# Side-chain swaps in a nanobody against a DUF2914 protein

The surface this nanobody covers is a patch of strands and loops that mixes acidic, aromatic and aliphatic side chains. It belongs to a DUF2914 domain-containing protein from Acetobacteraceae.

Target: MQPKLRTARMTVYLADGEPSFTEECHVRLNPSTNGLEVIYTDHNGQEVAYQGAERGPGHWRLRCPQNGGEASLHAFPGSLIYEGWWVECGIEGMWRIAIDAESE

Starting nanobody: QVQLQESGGGLVQPGGSLRLSCIASGRTFSLKAMGWFRQVPGKERTFVSGINLKYGDTYYVNSVKGRFTISRDRAKNTVYLQMNSLKPEDTAVYYCAAVSDVRNWDYWGQGTQVTVSS

Predicted complex (target, then binder):
């Protein structure tokens, strides 16, 4: 059984002062490894996947080897909100990822 | 609004060197990063090296660290990839790319073939 993808809203904040934006993403937490995957479609229609392991309670380090991206995300116990930084070729920003509440 | 033109590809023997160039033209003031990707037939294009155009920091995939050097000439809107100690697995079409939007490589060159034959 594959871990279930959860729909989420991802707000992207840029370090250079450009306006933030929010887009849909999908989040998968692997219950056996506690690995985290964040998946979204970029503006060119290509799927982007950041994935990685928990580095301590509520802390994940993620990578996207195909584009050189890295991220660090944190969540409080029981929270549906992940927050942290990302970097792609030195272009830096922050994420706030809010997992949608289950409707069924 | 931005055009990228690569040059410098070719055929070399293992252990040889090549220098790739990429000239950017058009509305280049909006560019945040430039870099190089490569593609082997039948596989996805993958990141090789990049340079942040604001801070000048450079980035490399692990397989090329110590062998490839990315640099720029701001006056010419040109980015270079110096490729030393070339190996057969470096054989690919190399594409110049540029970022103007967040986390999107928006602009791409036509590609230049690099072949390392034993």
């Amino acid at each position: 059984m594959q871990p279930k993808l959860r729909t989420a809203r991802m707000t992207v904040y840029l370090a250079d002062g450009e306006p933030s934006f929010t887009e849909e993403c999908h989040v998968r937490l692997n219950p056996s490894t506690n690995g985290l995957e964040v998946i979204y479609t970029d503006h060119n229609g290509q799927e982007v996947a950041y994935q990685g392991a928990e580095r301590g309670p509520g802390h994940w380090r993620l990578r996207c080897p195909q584009n050189g991206g890295e991220a660090s995300l944190h969540a409080f116990p029981g929270s549906l909100i992940y927050e942290g930084w990302w970097v792609e070729c030195g272009i830096e920003g922050m994420w706030r990822i809010a997992i949608d509440a289950e409707s069924e | 609004q931005v055009q990228l033109q690569e040059s410098g590809g070719g055929l070399v023997q293992p252990g040889g060197s090549l220098r790739l160039s990429c000239i950017a033209s058009g509305r280049t003031f909006s560019l945040k990063a430039m870099g190089w990707f490569r593609q082997v037939p039948g596989k996805e294009r993958t990141f090789v090296s990049g340079i942040n155009l604001k801070y000048g920091d450079t980035y490399y995939v692990n397989s090329v660290k110590g062998r490839f050097t990315i640099s720029r000439d701001r006056a010419k809107n040109t980015v270079y990839l110096q490729m030393n100690s070339l190996k057969p697995e470096d054989t690919a079409v190399y594409y110049c790319a540029a970022v103007s939007d967040v986390r999107n490589w928006d602009y791409w060159g036509q590609g230049t073939q690099v072949t390392v034959s034993s």

Nothing here is measured: the structures are predicted, and each effect on binding is a computational judgment of them. Numbering runs sequentially along each chain, without an antibody scheme. All swaps are in the binder, and each mutant is built on and compared with the current lead.

## p.Gly50Phe and p.Asn52Asp

In binder CDR2, Gly50 grazes target Cys89, and Asn52 hydrogen-bonds to that cysteine's backbone. When these swaps are modeled, the complex is predicted to be destabilized.

No reliable pose emerges. Phenylalanine may crowd the site, or aspartate may fail because it cannot donate a hydrogen bond as the amide does.

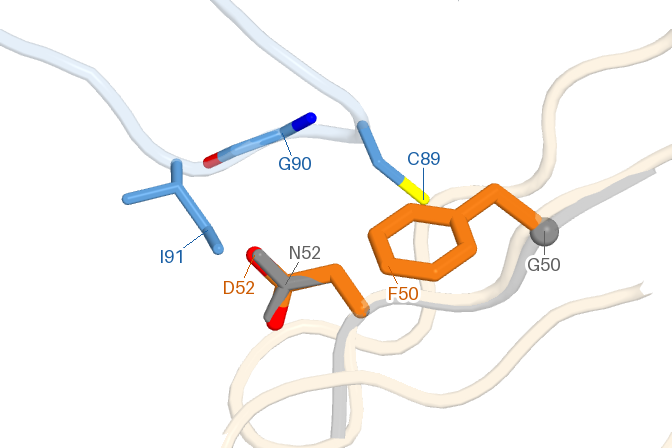
Swaps p.Gly50Phe and p.Asn52Asp overlaid on the earlier pose near Cys89, Gly90 and Ile91, with old side chains gray, new ones orange and target residues blue. Here and below, any dashes link polar atoms that lie close in one sampled model; only those that persist from model to model count as bonds in the text.

## p.Leu31Ile and p.Tyr55Lys

Neither binder Leu31 (CDR1) nor Tyr55 (CDR2) touches the target consistently. With both swaps, the binder is predicted to bind more tightly, and this mutant becomes the current lead.

Binder Ile31 makes no lasting contact, but Lys55 hydrogen-bonds to the target's Gly90 backbone and forms a salt bridge with Glu92. That charge pairing is the likelier explanation.

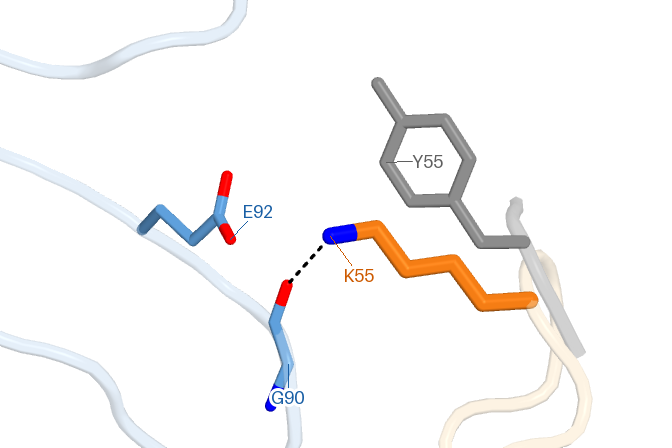
Swap p.Tyr55Lys beside target Gly90 and Glu92.

## p.Asn52Gln and p.Arg103Trp

Binder Asn52 bonds to the target's Cys89 backbone. In CDR3, Arg103 lies against target Tyr40, Trp86, Glu88 and Trp95, hydrogen-bonding to the tyrosine and pairing with the glutamate. These swaps make the predicted binding far worse.

The mutant cannot be placed with confidence. Tryptophan lacks arginine's charge, and glutamine may overshoot the backbone bond.

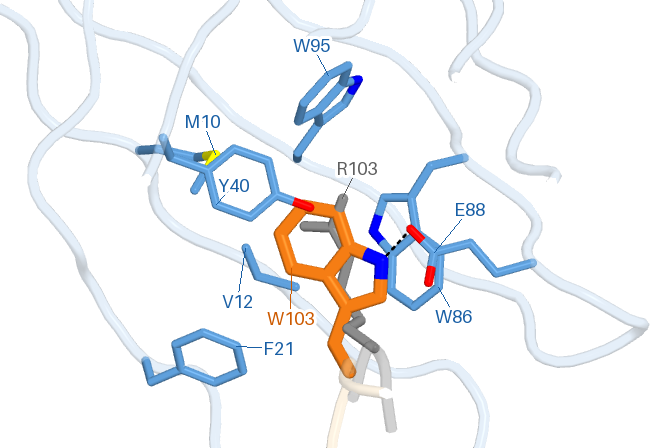
Swap p.Arg103Trp among target Tyr40, Trp86, Glu88 and Trp95.

## p.Val102Phe and p.Arg103Ile

Binder Val102 rests on target Leu14 and Trp86, next to Arg103 in its aromatic and acidic pocket. Grafting these swaps onto the current lead loosens its predicted grip.

The pose is uncertain. Isoleucine offers no polar group to target Tyr40 or Glu88, and phenylalanine may be too bulky.

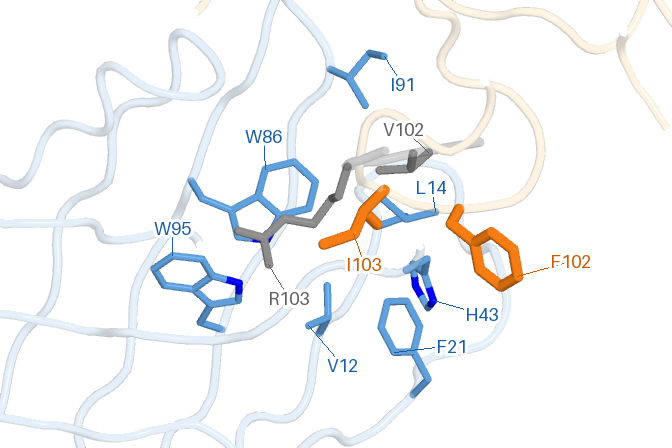
Swaps p.Val102Phe and p.Arg103Ile near target Val12, Leu14 and Trp86.

## p.Arg103Phe and p.Asp106Phe

Binder Arg103 fills its pocket, while Asp106, also in CDR3, brushes target Asn44. Modeling these swaps gives a less stable complex.

Binder Phe103 meets target Phe21 and Tyr40, and Phe106 meets Cys89. The salt bridge to target Glu88 disappears, and CDR2's backbone bonds rearrange, with more lost than gained. Aromatic packing apparently cannot compensate.

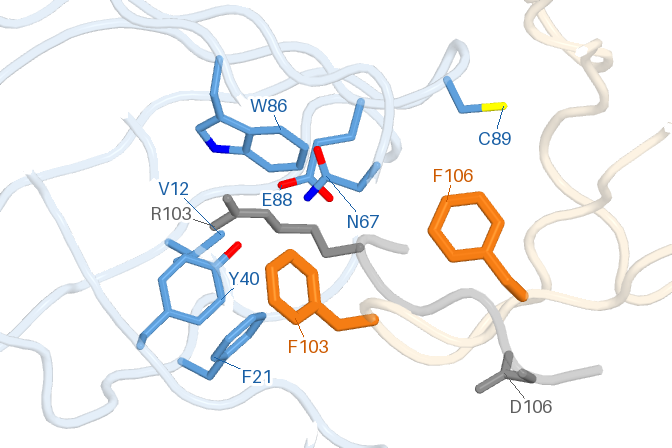
Swaps p.Arg103Phe and p.Asp106Phe near target Phe21, Tyr40, Glu88 and Cys89.

## p.Tyr59Trp and p.Trp105Tyr

Binder Tyr59 (CDR2) covers target Cys89 and Gly90, hydrogen-bonding to the latter's backbone. Binder Trp105 (CDR3) also leans on Cys89, while its backbone bonds to target Asn44. This mutant is expected to bind much more loosely.

No dependable pose results. Both positions stay aromatic, so ring shape may matter around this target loop.

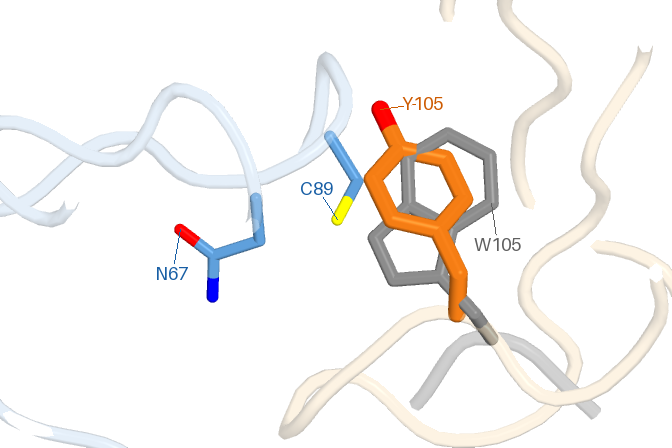
Swap p.Trp105Tyr beside target Asn67 and Cys89.

## p.Gly50Arg and p.Tyr59Phe

Binder Gly50 and Tyr59 both face target Cys89, with the tyrosine also bonding to Gly90. The prediction for this pair of swaps is far worse binding.

The binding geometry is unresolved. Arginine may not fit in glycine's place, and phenylalanine gives up the hydrogen-bonding hydroxyl.

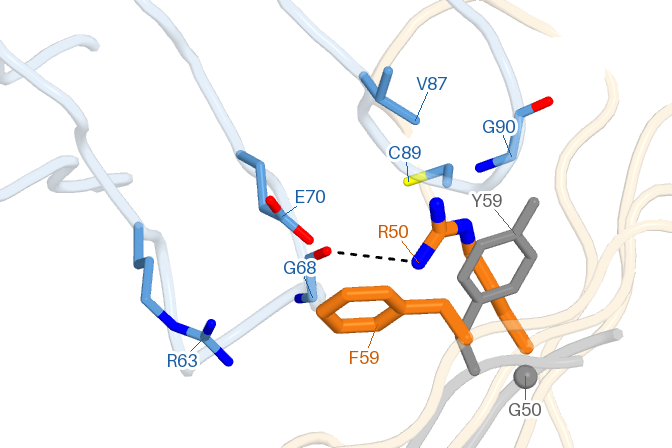
Swaps p.Gly50Arg and p.Tyr59Phe near target Gly68, Cys89 and Gly90.

## p.Val102Gly and p.Asn104Asp

Binder Val102 contacts target Leu14 and Trp86, while Asn104 skims target Asp42, His43 and Asn44. Adding these CDR3 swaps improves the predicted grip, giving a new lead.

The binder's Gly102 backbone hydrogen-bonds to target Glu18, and Asp104 bonds to and rests against target His43. Salt bridges also appear from binder Lys32 to target Glu18 and binder Arg103 to target Glu23. Glycine's flexibility may let the loop settle into these polar contacts.

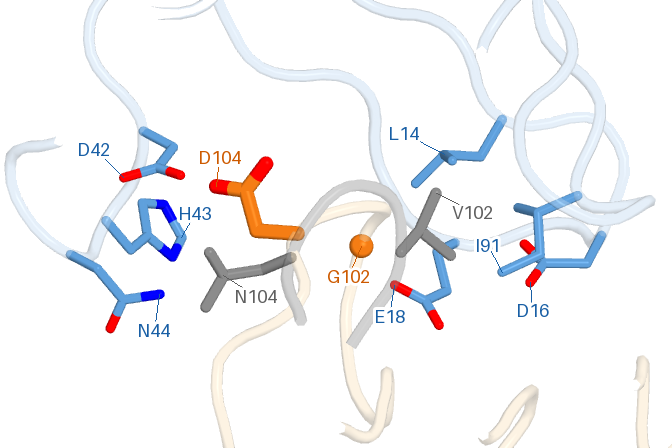
Swaps p.Val102Gly and p.Asn104Asp near target Leu14, Glu18 and His43.

## p.Ala33Tyr and p.Tyr59Ile

Binder Ala33 (CDR1) lightly touches target Cys89 and Ile91, and Tyr59 covers Cys89 and Gly90. In the model, these swaps strongly destabilize the complex.

Binder Tyr33 only grazes target Asp16, and Ile59 hardly reaches Gly90. Binder Asn52 loses its bond to target Cys89, suggesting that the altered shapes unseat this loop.

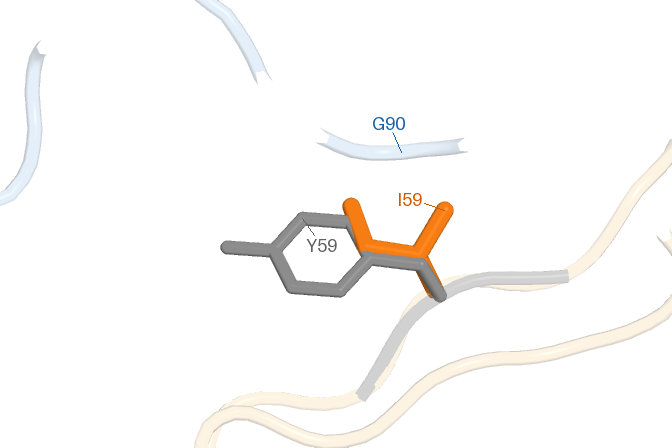
Swap p.Tyr59Ile near target Gly90, with the old binder overlaid on the new pose.

## p.Gly56Asp and p.Asp101Ser

Binder Gly56 (CDR2) has no stable contact, while Asp101 (CDR3) sits near the similarly charged target Glu18. The mutant is predicted to bind more tightly and takes over as the current lead.

Binder Asp56 stays clear of the target, and Ser101 just brushes target Glu18. Relief of charge repulsion is the plausible cause.

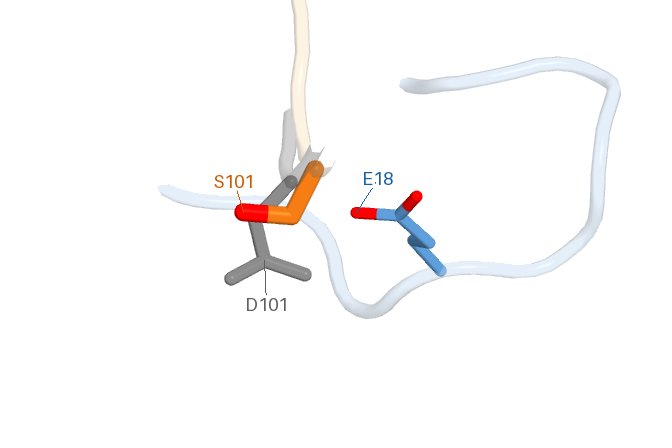
Swap p.Asp101Ser beside target Glu18.

## p.Asn52Met and p.Arg103Leu

Binder Asn52 now bonds to the backbones of target Cys89 and Gly90. Binder Arg103 lies against target Val12 and Trp86 and bonds to Tyr40 and Glu88. These swaps make computed binding much worse.

There is no trustworthy pose, perhaps because neither hydrophobic replacement can supply those polar bonds.

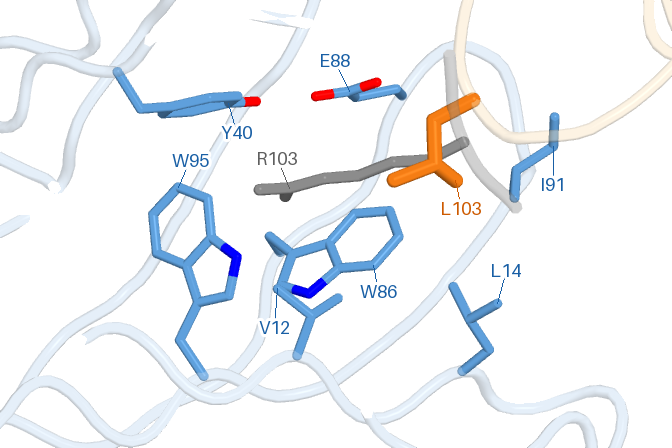
Swap p.Arg103Leu among target Val12, Tyr40, Trp86 and Glu88.

## p.Val99Ile and p.Ser100Pro

In CDR3, binder Val99 sits against target Ile91, and Ser100 skims target Glu18. Introducing both swaps tightens the predicted grip, so they are carried forward.

Binder Ile99 keeps the Ile91 contact, while Pro100 has no steady partner. New hydrogen bonds join the backbones of binder Phe47 and target Gln66, and link binder Asp106 to target His43. Proline may stiffen the loop helpfully, or isoleucine may fit more snugly.

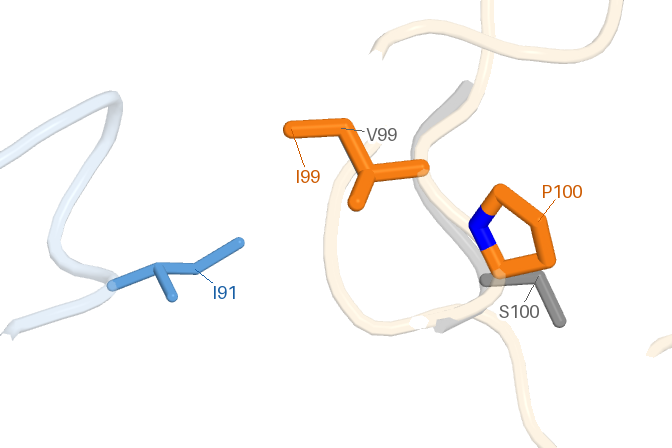
Swaps p.Val99Ile and p.Ser100Pro near target Ile91.

## p.Gly102Ser and p.Asp104Ser

The binder's Gly102 backbone bonds to target Glu18. Binder Asp104 nestles against target Asp42 and His43, bonding to the histidine's side chain and backbone. With these swaps modeled, the complex is greatly destabilized.

Binder Ser102 makes no consistent contact, and Ser104 scarcely reaches target His43. Binder Lys32 and Lys55 lose their bridges to target Glu18 and Glu92. The loop may need glycine's flexibility, aspartate's carboxylate, or both.

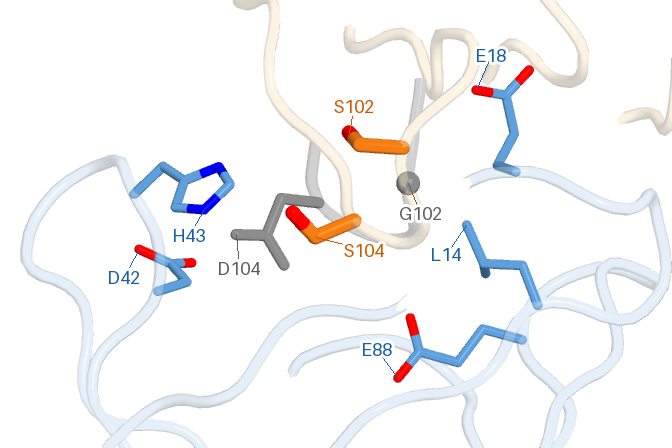
Swaps p.Gly102Ser and p.Asp104Ser near target Glu18, Asp42 and His43.

## p.Ala33Ile and p.Ser101Arg

Binder Ala33 now rests on target Cys89, while Ser101 brushes target Glu18. This mutant is expected to bind far more loosely.

Binder Ile33 contacts target Gly90 and Ile91 instead, and Arg101 forms no salt bridge with Glu18. Binder Asn52 and Lys55 lose bonds to the target's Cys89 and Gly90 backbones, suggesting that extra bulk displaces the loop.

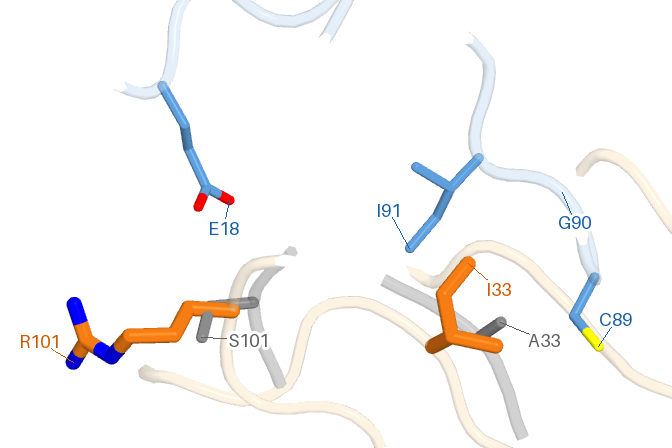
Swaps p.Ala33Ile and p.Ser101Arg near target Glu18, Cys89, Gly90 and Ile91.

## p.Ile99Ser and p.Arg103Pro

Binder Ile99 lies against target Ile91, and Arg103 occupies its pocket, bonded to target Tyr40 and Glu88. These swaps leave predicted binding much worse.

Binder Ser99 hardly touches target Ile91, and Pro103 keeps only target Trp86. The loss of both hydrophobic packing and polar bonds probably explains the drop.

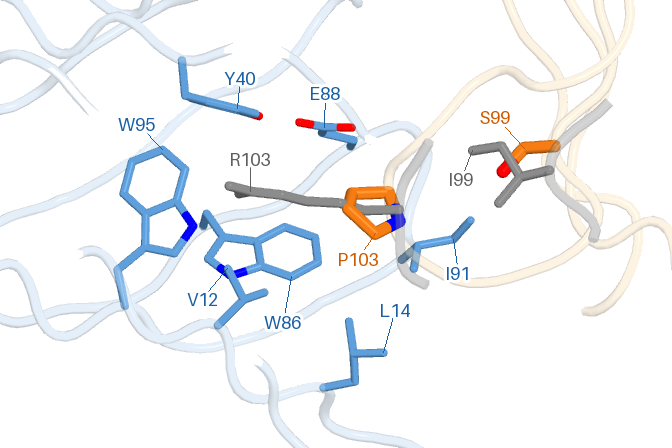
Swaps p.Ile99Ser and p.Arg103Pro near target Tyr40, Trp86, Glu88 and Ile91.

## p.Gly50Met and p.Ser101Tyr

Binder Gly50 and Ser101 only graze target Cys89 and Glu18, respectively. Grafting in these swaps sharply loosens the modeled grip.

Binder Met50 reaches target Gly90 and Ile91, and Tyr101 skims Glu18 and His43. However, binder Ala33 and Asn52 lose hold of target Cys89, so methionine may be wedging the surfaces apart.

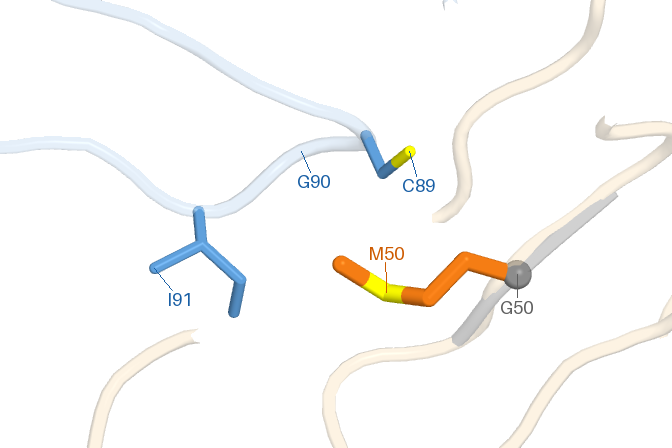
Swap p.Gly50Met near target Cys89, Gly90 and Ile91, with the old binder overlaid on the new pose.

## What this target wants from a binder

The best design carries p.Leu31Ile, p.Tyr55Lys, p.Gly56Asp, p.Val99Ile, p.Ser100Pro, p.Asp101Ser, p.Val102Gly and p.Asn104Asp. Its interface is modeled confidently, and it is predicted to bind far better than the starting nanobody.

Final nanobody: QVQLQESGGGLVQPGGSLRLSCIASGRTFSIKAMGWFRQVPGKERTFVSGINLKKDDTYYVNSVKGRFTISRDRAKNTVYLQMNSLKPEDTAVYYCAAIPSGRDWDYWGQGTQVTVSS

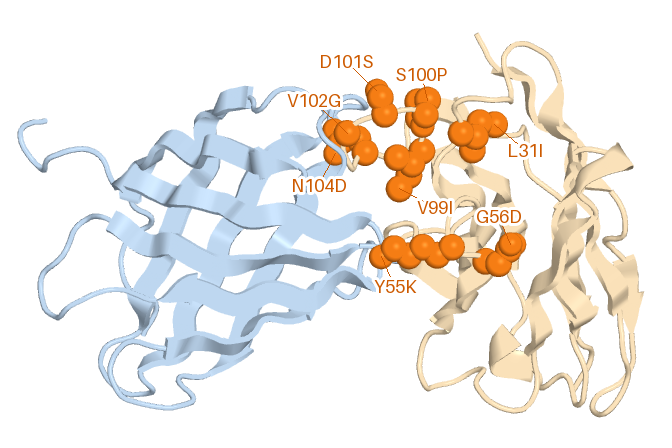
The final complex, with the target pale blue, the binder pale orange and side chains changed from the start as orange spheres.

Because the swaps come in pairs, each position's role is an inference. The predictions favor binder Arg103, whose long side chain lies among the target's aromatics while bonding to Tyr40 and Glu88. Every mutant replacing it fares worse.

Around target Cys89, Gly90 and Ile91, they favor small binder residues at 33 and 50, the Asn52 amide for backbone bonds, the rings of Tyr59 and Trp105, and hydrophobic Ile99. Binder Lys32 and Lys55 complement target Asp16, Glu18 and Glu92. CDR3 does best with small, neutral Ser101, flexible Gly102, and Asp104 against target His43. The binder's framework residues Glu44, Arg45 and Phe47 add contacts around target Gln46 and Gln66 to Gly68.

The predictions argue against an acidic side chain beside target Glu18, extra bulk at binder positions 33, 50 and 101, and hydrophobic replacements for binder Asn52 or Arg103.